A tryptophan flanked by leucines and glutamates marks a helix of the target, a DUF177 domain-containing protein from an Acholeplasmataceae bacterium. A 68-residue minibinder lays its third and fourth helices against this helix and the nearby loops. All structures and outcomes here are computed rather than measured, with each effect judged by comparing predicted interfaces.

Target sequence: MKWSLQQLHKHNGKPFSFSGTFNFEKEIENISDILGISEVEVEGIGRNVFEDDFKFDLHIRATLTLEDARTLEPVLYPLDLEVSEVFSTNPDNADAYFVEKNTIDLRPLVWECILLEKPMRIVKEEVTDN

Starting binder: SQDEVLAEILEDPEIKELWDQLEELLGKENLNKVKEEAVSAYEGPGGSEHIAYQFLKKKLKRVKKALQ

Predicted starting complex, target first:
């Protein structure tokens, strides 16, 4: 799920759909309380909203296996996320992801969304979210 | 290096204040988990200091809100 701006502009302003998966098994090796991650399923729609600004609406599904904060045992934590983000070449757009080298890559965005949704502390009997 | 990147991000007064408040409330161990996440956001394919900065700001605010 990676495009040049040139590829994206070939849609002539029409929305386009896409789907795929990401594997983040290497990335979790450096996150001490994530014991496992399923394949991350992504479905989405992209569109040009203004000049070189592109809006992406994503549906992200995965399951994390997290470490219980007290017992250190595995806890399944399902993720089902709806995300809407804009990529822009304008550095003054503080609400958008900055486009570098005329390329949009959704992988870093998806990983960030997963990390944001991960709770700081989880206990099997009580889900401490946020 | 990851320590160098984090040190630059923590020069932002707003982030520094949040970091210090949450470290006092939650302890260094929990903040080290946030550090791991920020480093992962930076070092991944397509990662950058800007991505790590935005992540850390969002994460610290989300954690603080959860404590209220």
């Amino acid at each position: 799920m990676k495009w040049s701006l040139q590829q994206l502009h070939k849609h002539n302003g029409k929305p386009f759909s896409f789907s795929g998966t990401f594997n983040f098994e290497k990335e979790i090796e450096n996150i001490s309380d994530i014991l496992g991650i399923s394949e991350v399923e992504v479905e989405g729609i992209g569109r040009n909203v203004f000049e070189d600004d592109f809006k992406f609406d994503l549906h992200i599904r995965a399951t994390l296996t997290l470490e219980d904060a007290r017992t250190l045992e595995p806890v399944l934590y399902p993720l089902d996320l709806e995300v809407s983000e804009v990529f822009s070449t304008n550095p003054d757009n503080a609400d958008a992801y900055f486009v570098e080298k005329n390329t949009i890559d959704l992988r870093p965005l998806v990983w960030e969304c997963i990390l944001l949704e991960k709770p700081m502390r989880i206990v099997k009997e009580e889900v401490t979210d946020n | 290096s990851q320590d160098e990147v984090l040190a630059e991000i923590l020069e932002d007064p707003e982030i520094k204040e949040l970091w210090d408040q949450l470290e006092e409330l939650l302890g260094k161990e929990n903040l080290n988990k946030v550090k791991e996440e920020a480093v992962s956001a930076y070092e991944g394919p397509g990662g950058s200091e800007h991505i790590a900065y935005q992540f850390l700001k969002k994460k610290l605010k989300r954690v603080k809100k959860a404590l209220q």

Each trial mutates the running best binder, and its mutations carry forward only if the prediction improves.

## Trial 1: L6I/K57R

L6I/K57R is predicted to strengthen binding and becomes the running best. On binder helix 4, K57 has no steady partner, whereas arginine forms a salt bridge with target D95. Position 6, on helix 1, stays out of the interface. Arginine's longer reach is the likely benefit, although the mutations are not tested separately.

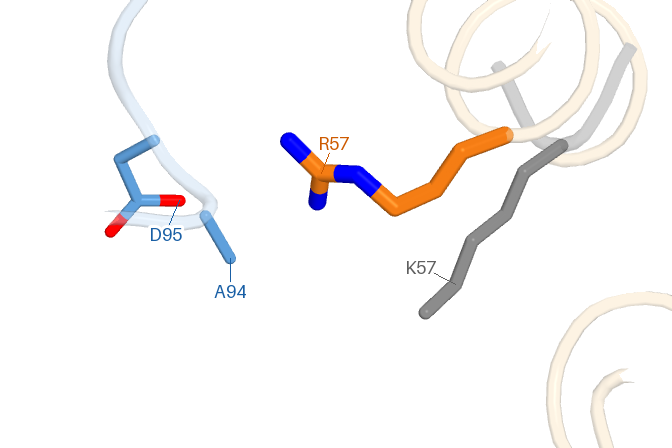
K57R beside target A94 and D95, with the old side chain gray, the new one orange and target residues blue. The close-ups each come from a single predicted structure, whose polar contacts are dashed; some don't hold up in repeat predictions, and the text doesn't count them.

## Trial 2: F55V/K59R

With F55V/K59R, predicted binding is much weaker. F55 on helix 4 rests against target E112, L115 and L116, but valine reaches only E112. Arginine at 59 keeps the lysine's hydrogen bonds to the target backbone, so the uncovered leucines are a plausible cause, though R59 also brings positive charge near target K118.

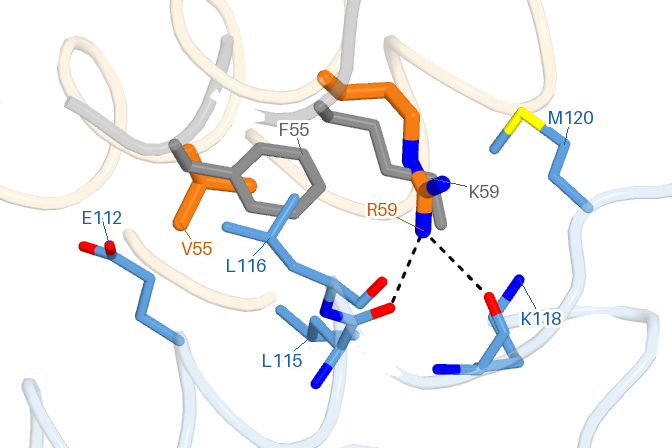
F55V and K59R with target E112, L115, L116, K118 and M120.

## Trial 3: L26V/N30E/R57H

L26V/N30E/R57H leaves predicted binding about the same. Binder positions 26, in a loop, and 30, on helix 3, both still touch target M120. Histidine at 57 gives up the salt bridge to target D95, suggesting that this bridge is dispensable or that its loss is offset here.

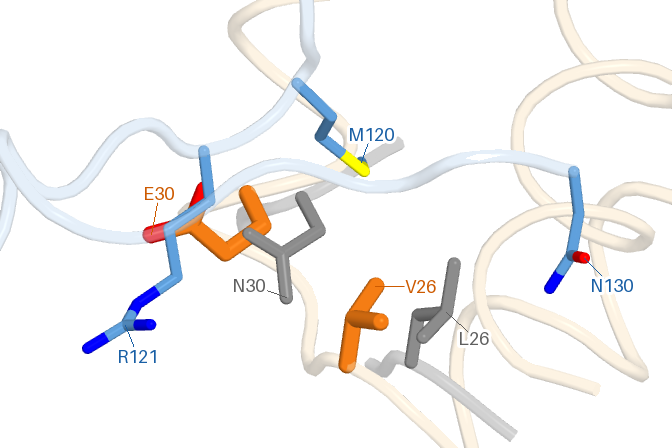
L26V and N30E near target M120, R121 and N130.

## Trial 4: S48D

S48D makes no appreciable difference to predicted binding. The binder's loop serine only grazes target E100, and aspartate finds no lasting partner, as fits a position at the rim of the interface.

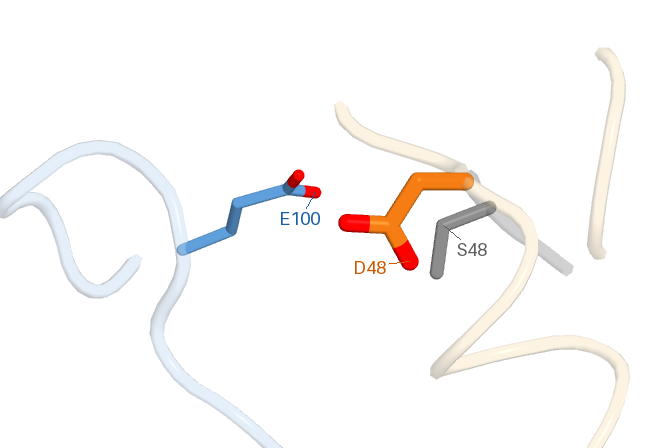
S48D beside target E100.

## Trial 5: E37D

E37D is predicted to destabilize the complex greatly. E37 on helix 3 lies against target L115 and K118 and forms a salt bridge with the latter. Aspartate, one methylene shorter, keeps the bridge but loses the packing, and binder E36 loses its hydrogen bonds to target S32. The position appears to need length as well as charge.

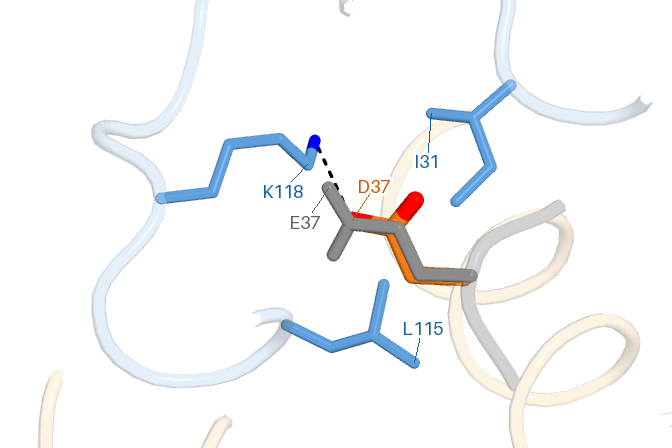
E37D with target I31, L115 and K118.

## Trial 6: E36N/A41W/Q54M

The E36N/A41W/Q54M variant is expected to be a much weaker binder, and it cannot be placed reliably on the target. In the running best, E36 hydrogen-bonds to target S32, Q54 bonds to the backbone of target A94, and A41 skims target W111 and L115. Lost polar contacts or crowding by the new tryptophan could each be responsible.

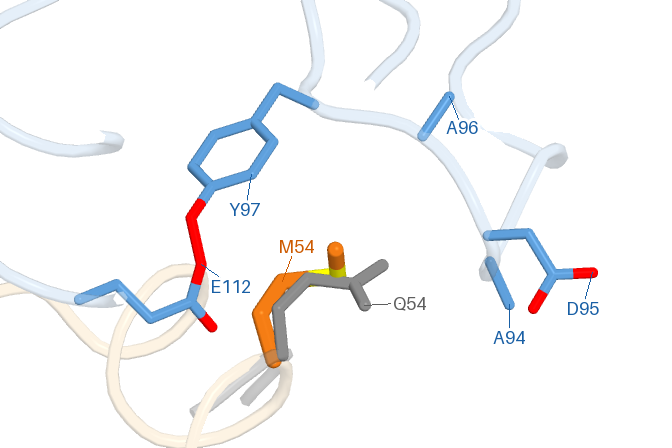
Q54M with target A94, D95, A96, Y97 and E112.

## Trial 7: S40L/G46R/V63I

S40L/G46R/V63I is predicted to weaken binding sharply, leaving the binder's position uncertain. Beforehand, S40 hydrogen-bonds to target W111, loop residue G46 lies near target D105 and P108, and V63 touches target M120. All the replacements add bulk and leucine removes a hydroxyl, but their effects cannot be separated.

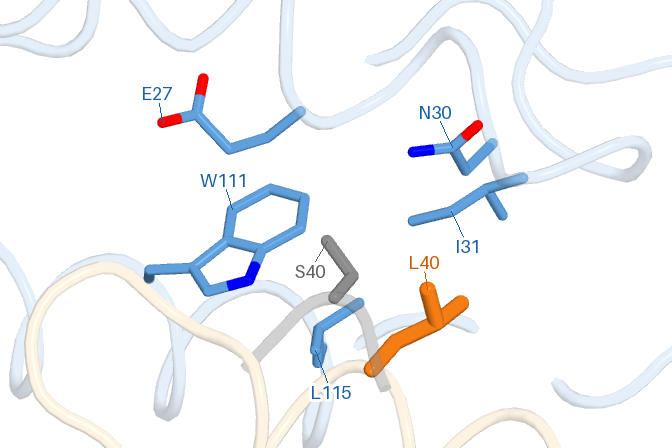
S40L among target E27, N30, I31, W111 and L115.

## Trial 8: K59V

K59V alone makes predicted binding far weaker, and no dependable bound arrangement emerges. K59 reaches from helix 4 across target L116 to hydrogen-bond with the backbone of target L115 and K118. Carbonyls at the end of a helix are good partners for lysine's ammonium group, and short, nonpolar valine presumably leaves them unserved.

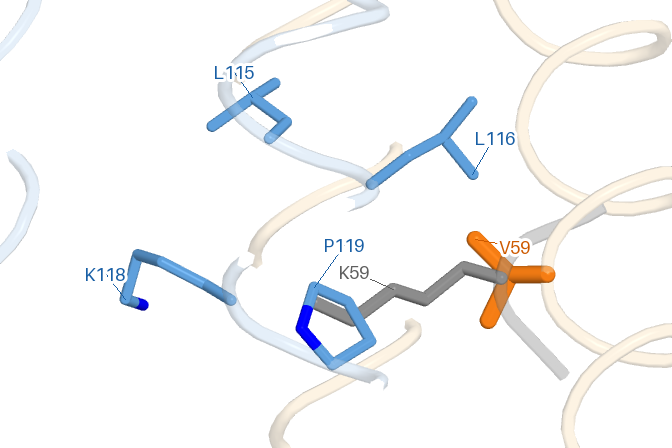
K59V with target L115, L116, K118 and P119.

## Trial 9: G44V

G44V is predicted to stabilize the complex and is carried forward. Glycine at this position on helix 3 makes no steady contact, while valine settles against target E27, P108 and W111. The gain probably comes from burying nonpolar surface on the proline and tryptophan rings.

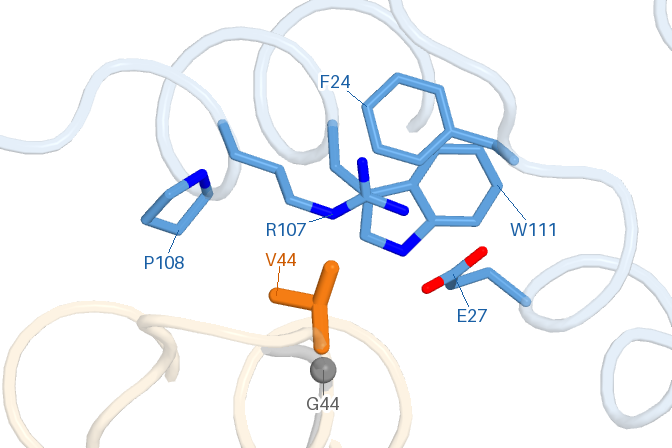
G44V with target F24, E27, R107, P108 and W111.

## Trial 10: S40N

Predicted binding is weaker with S40N. Asparagine still touches target I31, but the hydrogen bond to target W111 now involves the binder's backbone instead of its side chain. Binder E36 also loses its bonds to target S32, suggesting that the larger residue shifts helix 3.

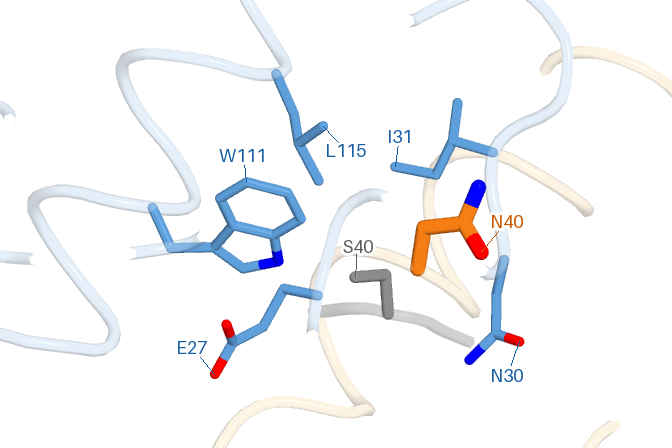
S40N near target I31, W111 and L115.

## Trial 11: E36G/F55Y

E36G/F55Y is expected to give a weaker binder. Tyrosine preserves the phenylalanine's contacts with target E112, L115 and L116, whereas glycine forfeits the hydrogen bonds to target S32. Glycine also tends to loosen helices, making E36G the likelier cause, though neither mutation is isolated.

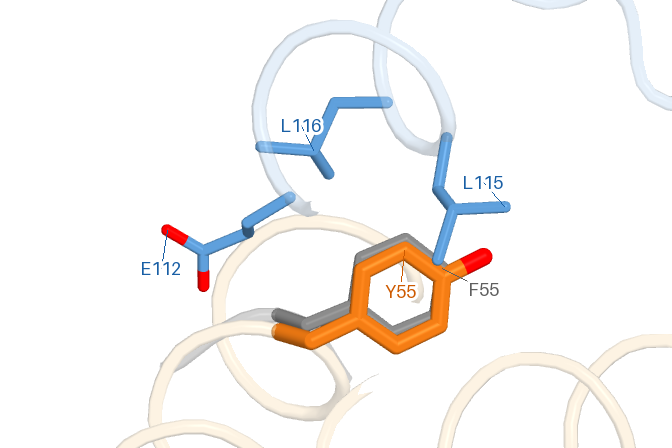
F55Y against target E112, L115 and L116.

## Trial 12: V44I/F55W/R62M

V44I/F55W/R62M is predicted to destabilize the complex. Isoleucine extends the packing at 44 to target F24, and tryptophan covers the same residues as F55. Methionine at 62, on helix 4, still touches target L116 but loses arginine's hydrogen bond to that backbone and its salt bridge with target E117. These polar losses may outweigh the added packing, or the larger side chains may fit less well.

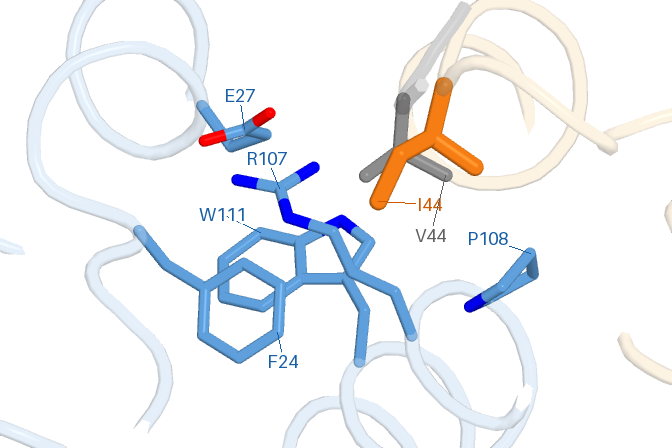
V44I with target F24, E27, P108 and W111.

## Trial 13: S40L

On its own, S40L is predicted to weaken binding. Leucine adds contact with target L115 but, like asparagine, leaves only a backbone hydrogen bond to target W111, and binder E36 again parts from target S32. A polar and a nonpolar replacement thus behave alike, pointing to the value of serine's small size and hydroxyl.

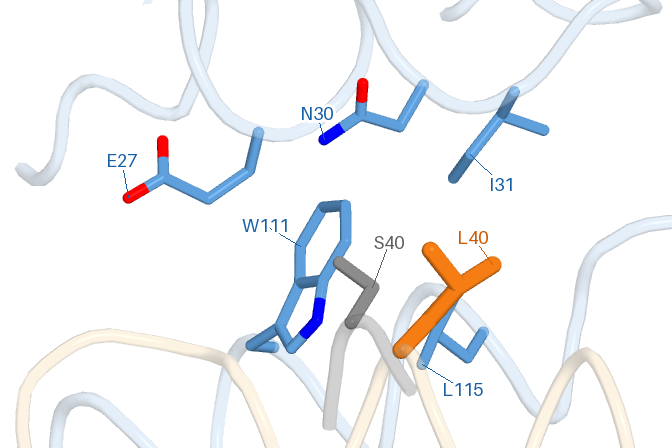
S40L beside target I31, W111 and L115.

## Trial 14: L67Y

Predicted binding is essentially unchanged by L67Y. Near the binder's C terminus, leucine only brushes target I122, and tyrosine lies against target M120 instead. The new contact brings no evident advantage, and the running best keeps leucine.

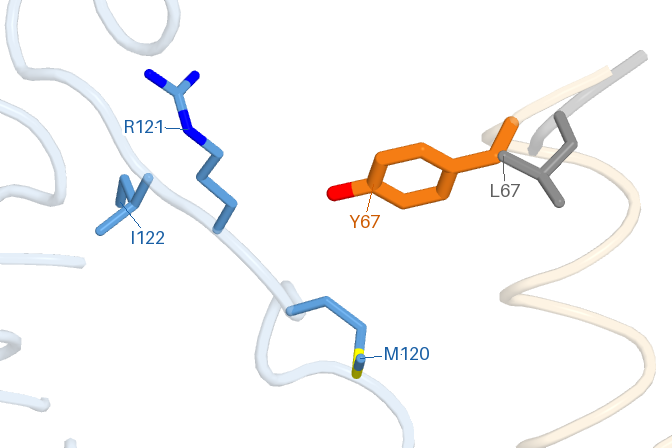
L67Y with target M120, R121 and I122.

## Trial 15: E37F/K59V

E37F/K59V is expected to be a far weaker binder, with no trustworthy placement on the target. Phenylalanine cannot replace E37's salt bridge to target K118, nor valine K59's hydrogen bonds to the target backbone. Since K59V is already very damaging alone, the share due to E37F is unknown.

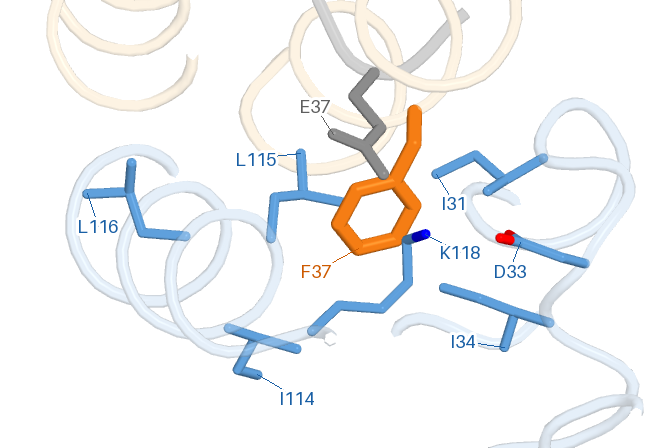
E37F, laid onto the earlier design's pose, near target D33, L115 and K118.

## Trial 16: R62K/L67Y

R62K/L67Y is predicted to leave the complex about as stable as before. Lysine retains the hydrogen bond to the backbone of target L116 and the salt bridge with target E117, while Y67 has no steady partner. Together with trial 12, this suggests that either long, positive side chain can serve at 62.

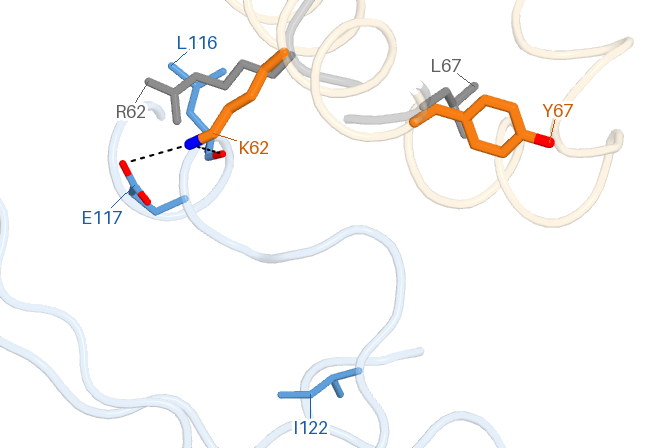
R62K and L67Y with target L116, E117 and I122.

## Trial 17: E36L/F55Y/R57D

With E36L/F55Y/R57D, predicted binding is much weaker. Leucine at 36 loses the hydrogen bonds to target S32, while tyrosine again keeps the contacts of F55. R57 only grazes target A94 in the current running best, so little direct contact is lost there. Aspartate might be repelled by target D95, but the contacts alone do not explain the size of the drop.

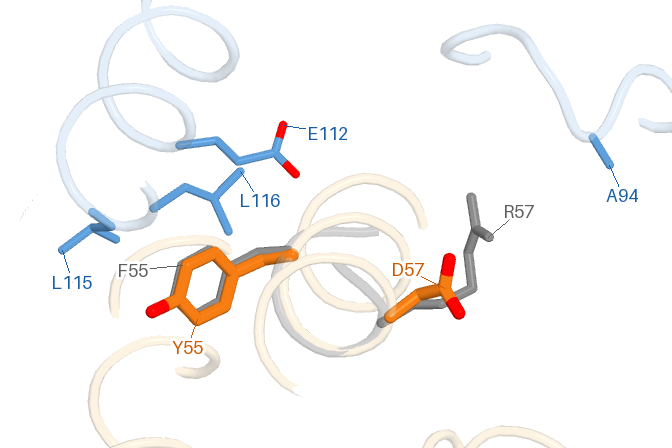
F55Y and R57D with target A94, E112, L115 and L116.

## Trial 18: G27P/V39I/H50N

G27P/V39I/H50N is predicted to strengthen binding, and all three mutations join the running best. Where glycine had no steady contact, proline meets target V123 and E125 and may stiffen the binder's loop. Asparagine at 50, on helix 4, keeps histidine's packing against target F98 and adds a hydrogen bond to its backbone. Position 39 stays out of contact, and no single mutation can be credited.

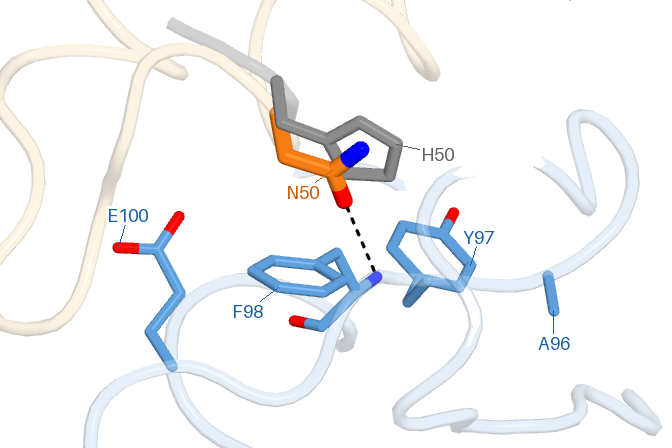
H50N beside target A96, Y97, F98 and E100.

## Trial 19: P45S/I51M/Y53W

P45S/I51M/Y53W is expected to be a stronger binder and is kept. Flexible methionine on helix 4 retains isoleucine's contacts with target Y97 and P108 and also reaches target E112. On helix 3, serine touches target P108 where proline touched target R107. Position 53 only skims target A94 before and after. A closer fit around the target proline may explain the joint gain.

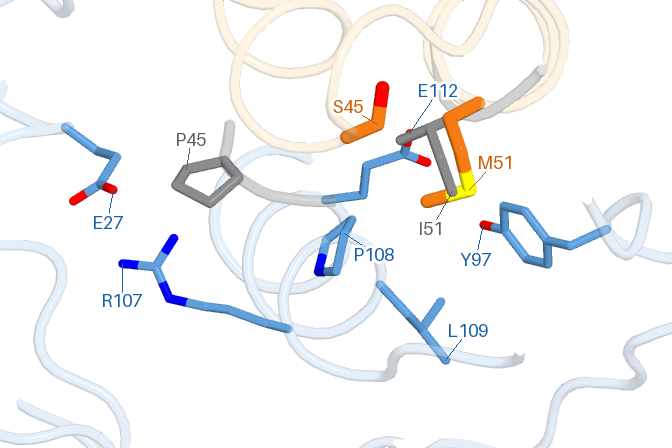
P45S and I51M with target Y97, R107, P108 and E112.

## The final design

The best design overall carries L6I/G27P/V39I/G44V/P45S/H50N/I51M/Y53W/K57R, and its predicted binding is far stronger than that of the starting binder.

Final binder: SQDEVIAEILEDPEIKELWDQLEELLPKENLNKVKEEAISAYEVSGGSENMAWQFLRKKLKRVKKALQ

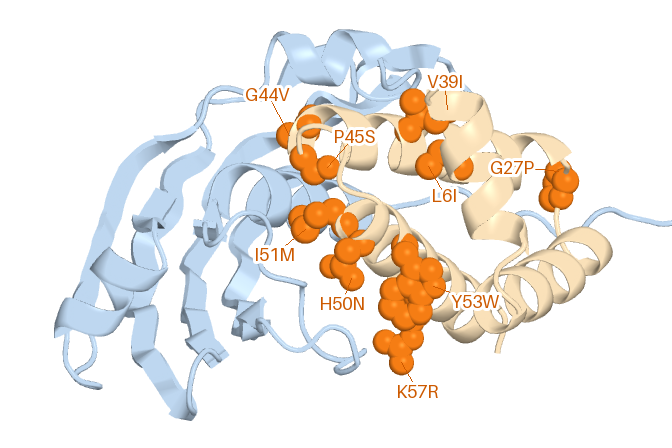
The final complex, with the target pale blue, the binder pale orange and side chains that differ from the start as orange spheres.

## What the target asks of a binder

The predictions favor nonpolar cover along the target's tryptophan-bearing helix. Valine at binder position 44, against target P108 and W111, is the one improvement isolated by a single mutation. The best design also places phenylalanine at 55 over target L115 and L116, and methionine at 51 against target Y97, P108 and E112.

Around this core, the predictions favor polar side chains of particular lengths: serine at 40 for target W111, glutamate at 37 for target K118, and lysine at 59 for the backbone at the target helix's end. Less directly, they support glutamate at 36 for target S32 and arginine or lysine at 62 for target E117. Binder P27, N50 and R57 add outlying contacts, each as part of a favorable combination.

The changes to avoid are shortening 37, enlarging 40 and putting valine at 59, and probably also removing the ring at 55 or the polar groups at 36 and 62. Keeping a charge or adding a contact does not by itself improve predicted binding, which seems to depend on preserving the neighboring packing and hydrogen bonds.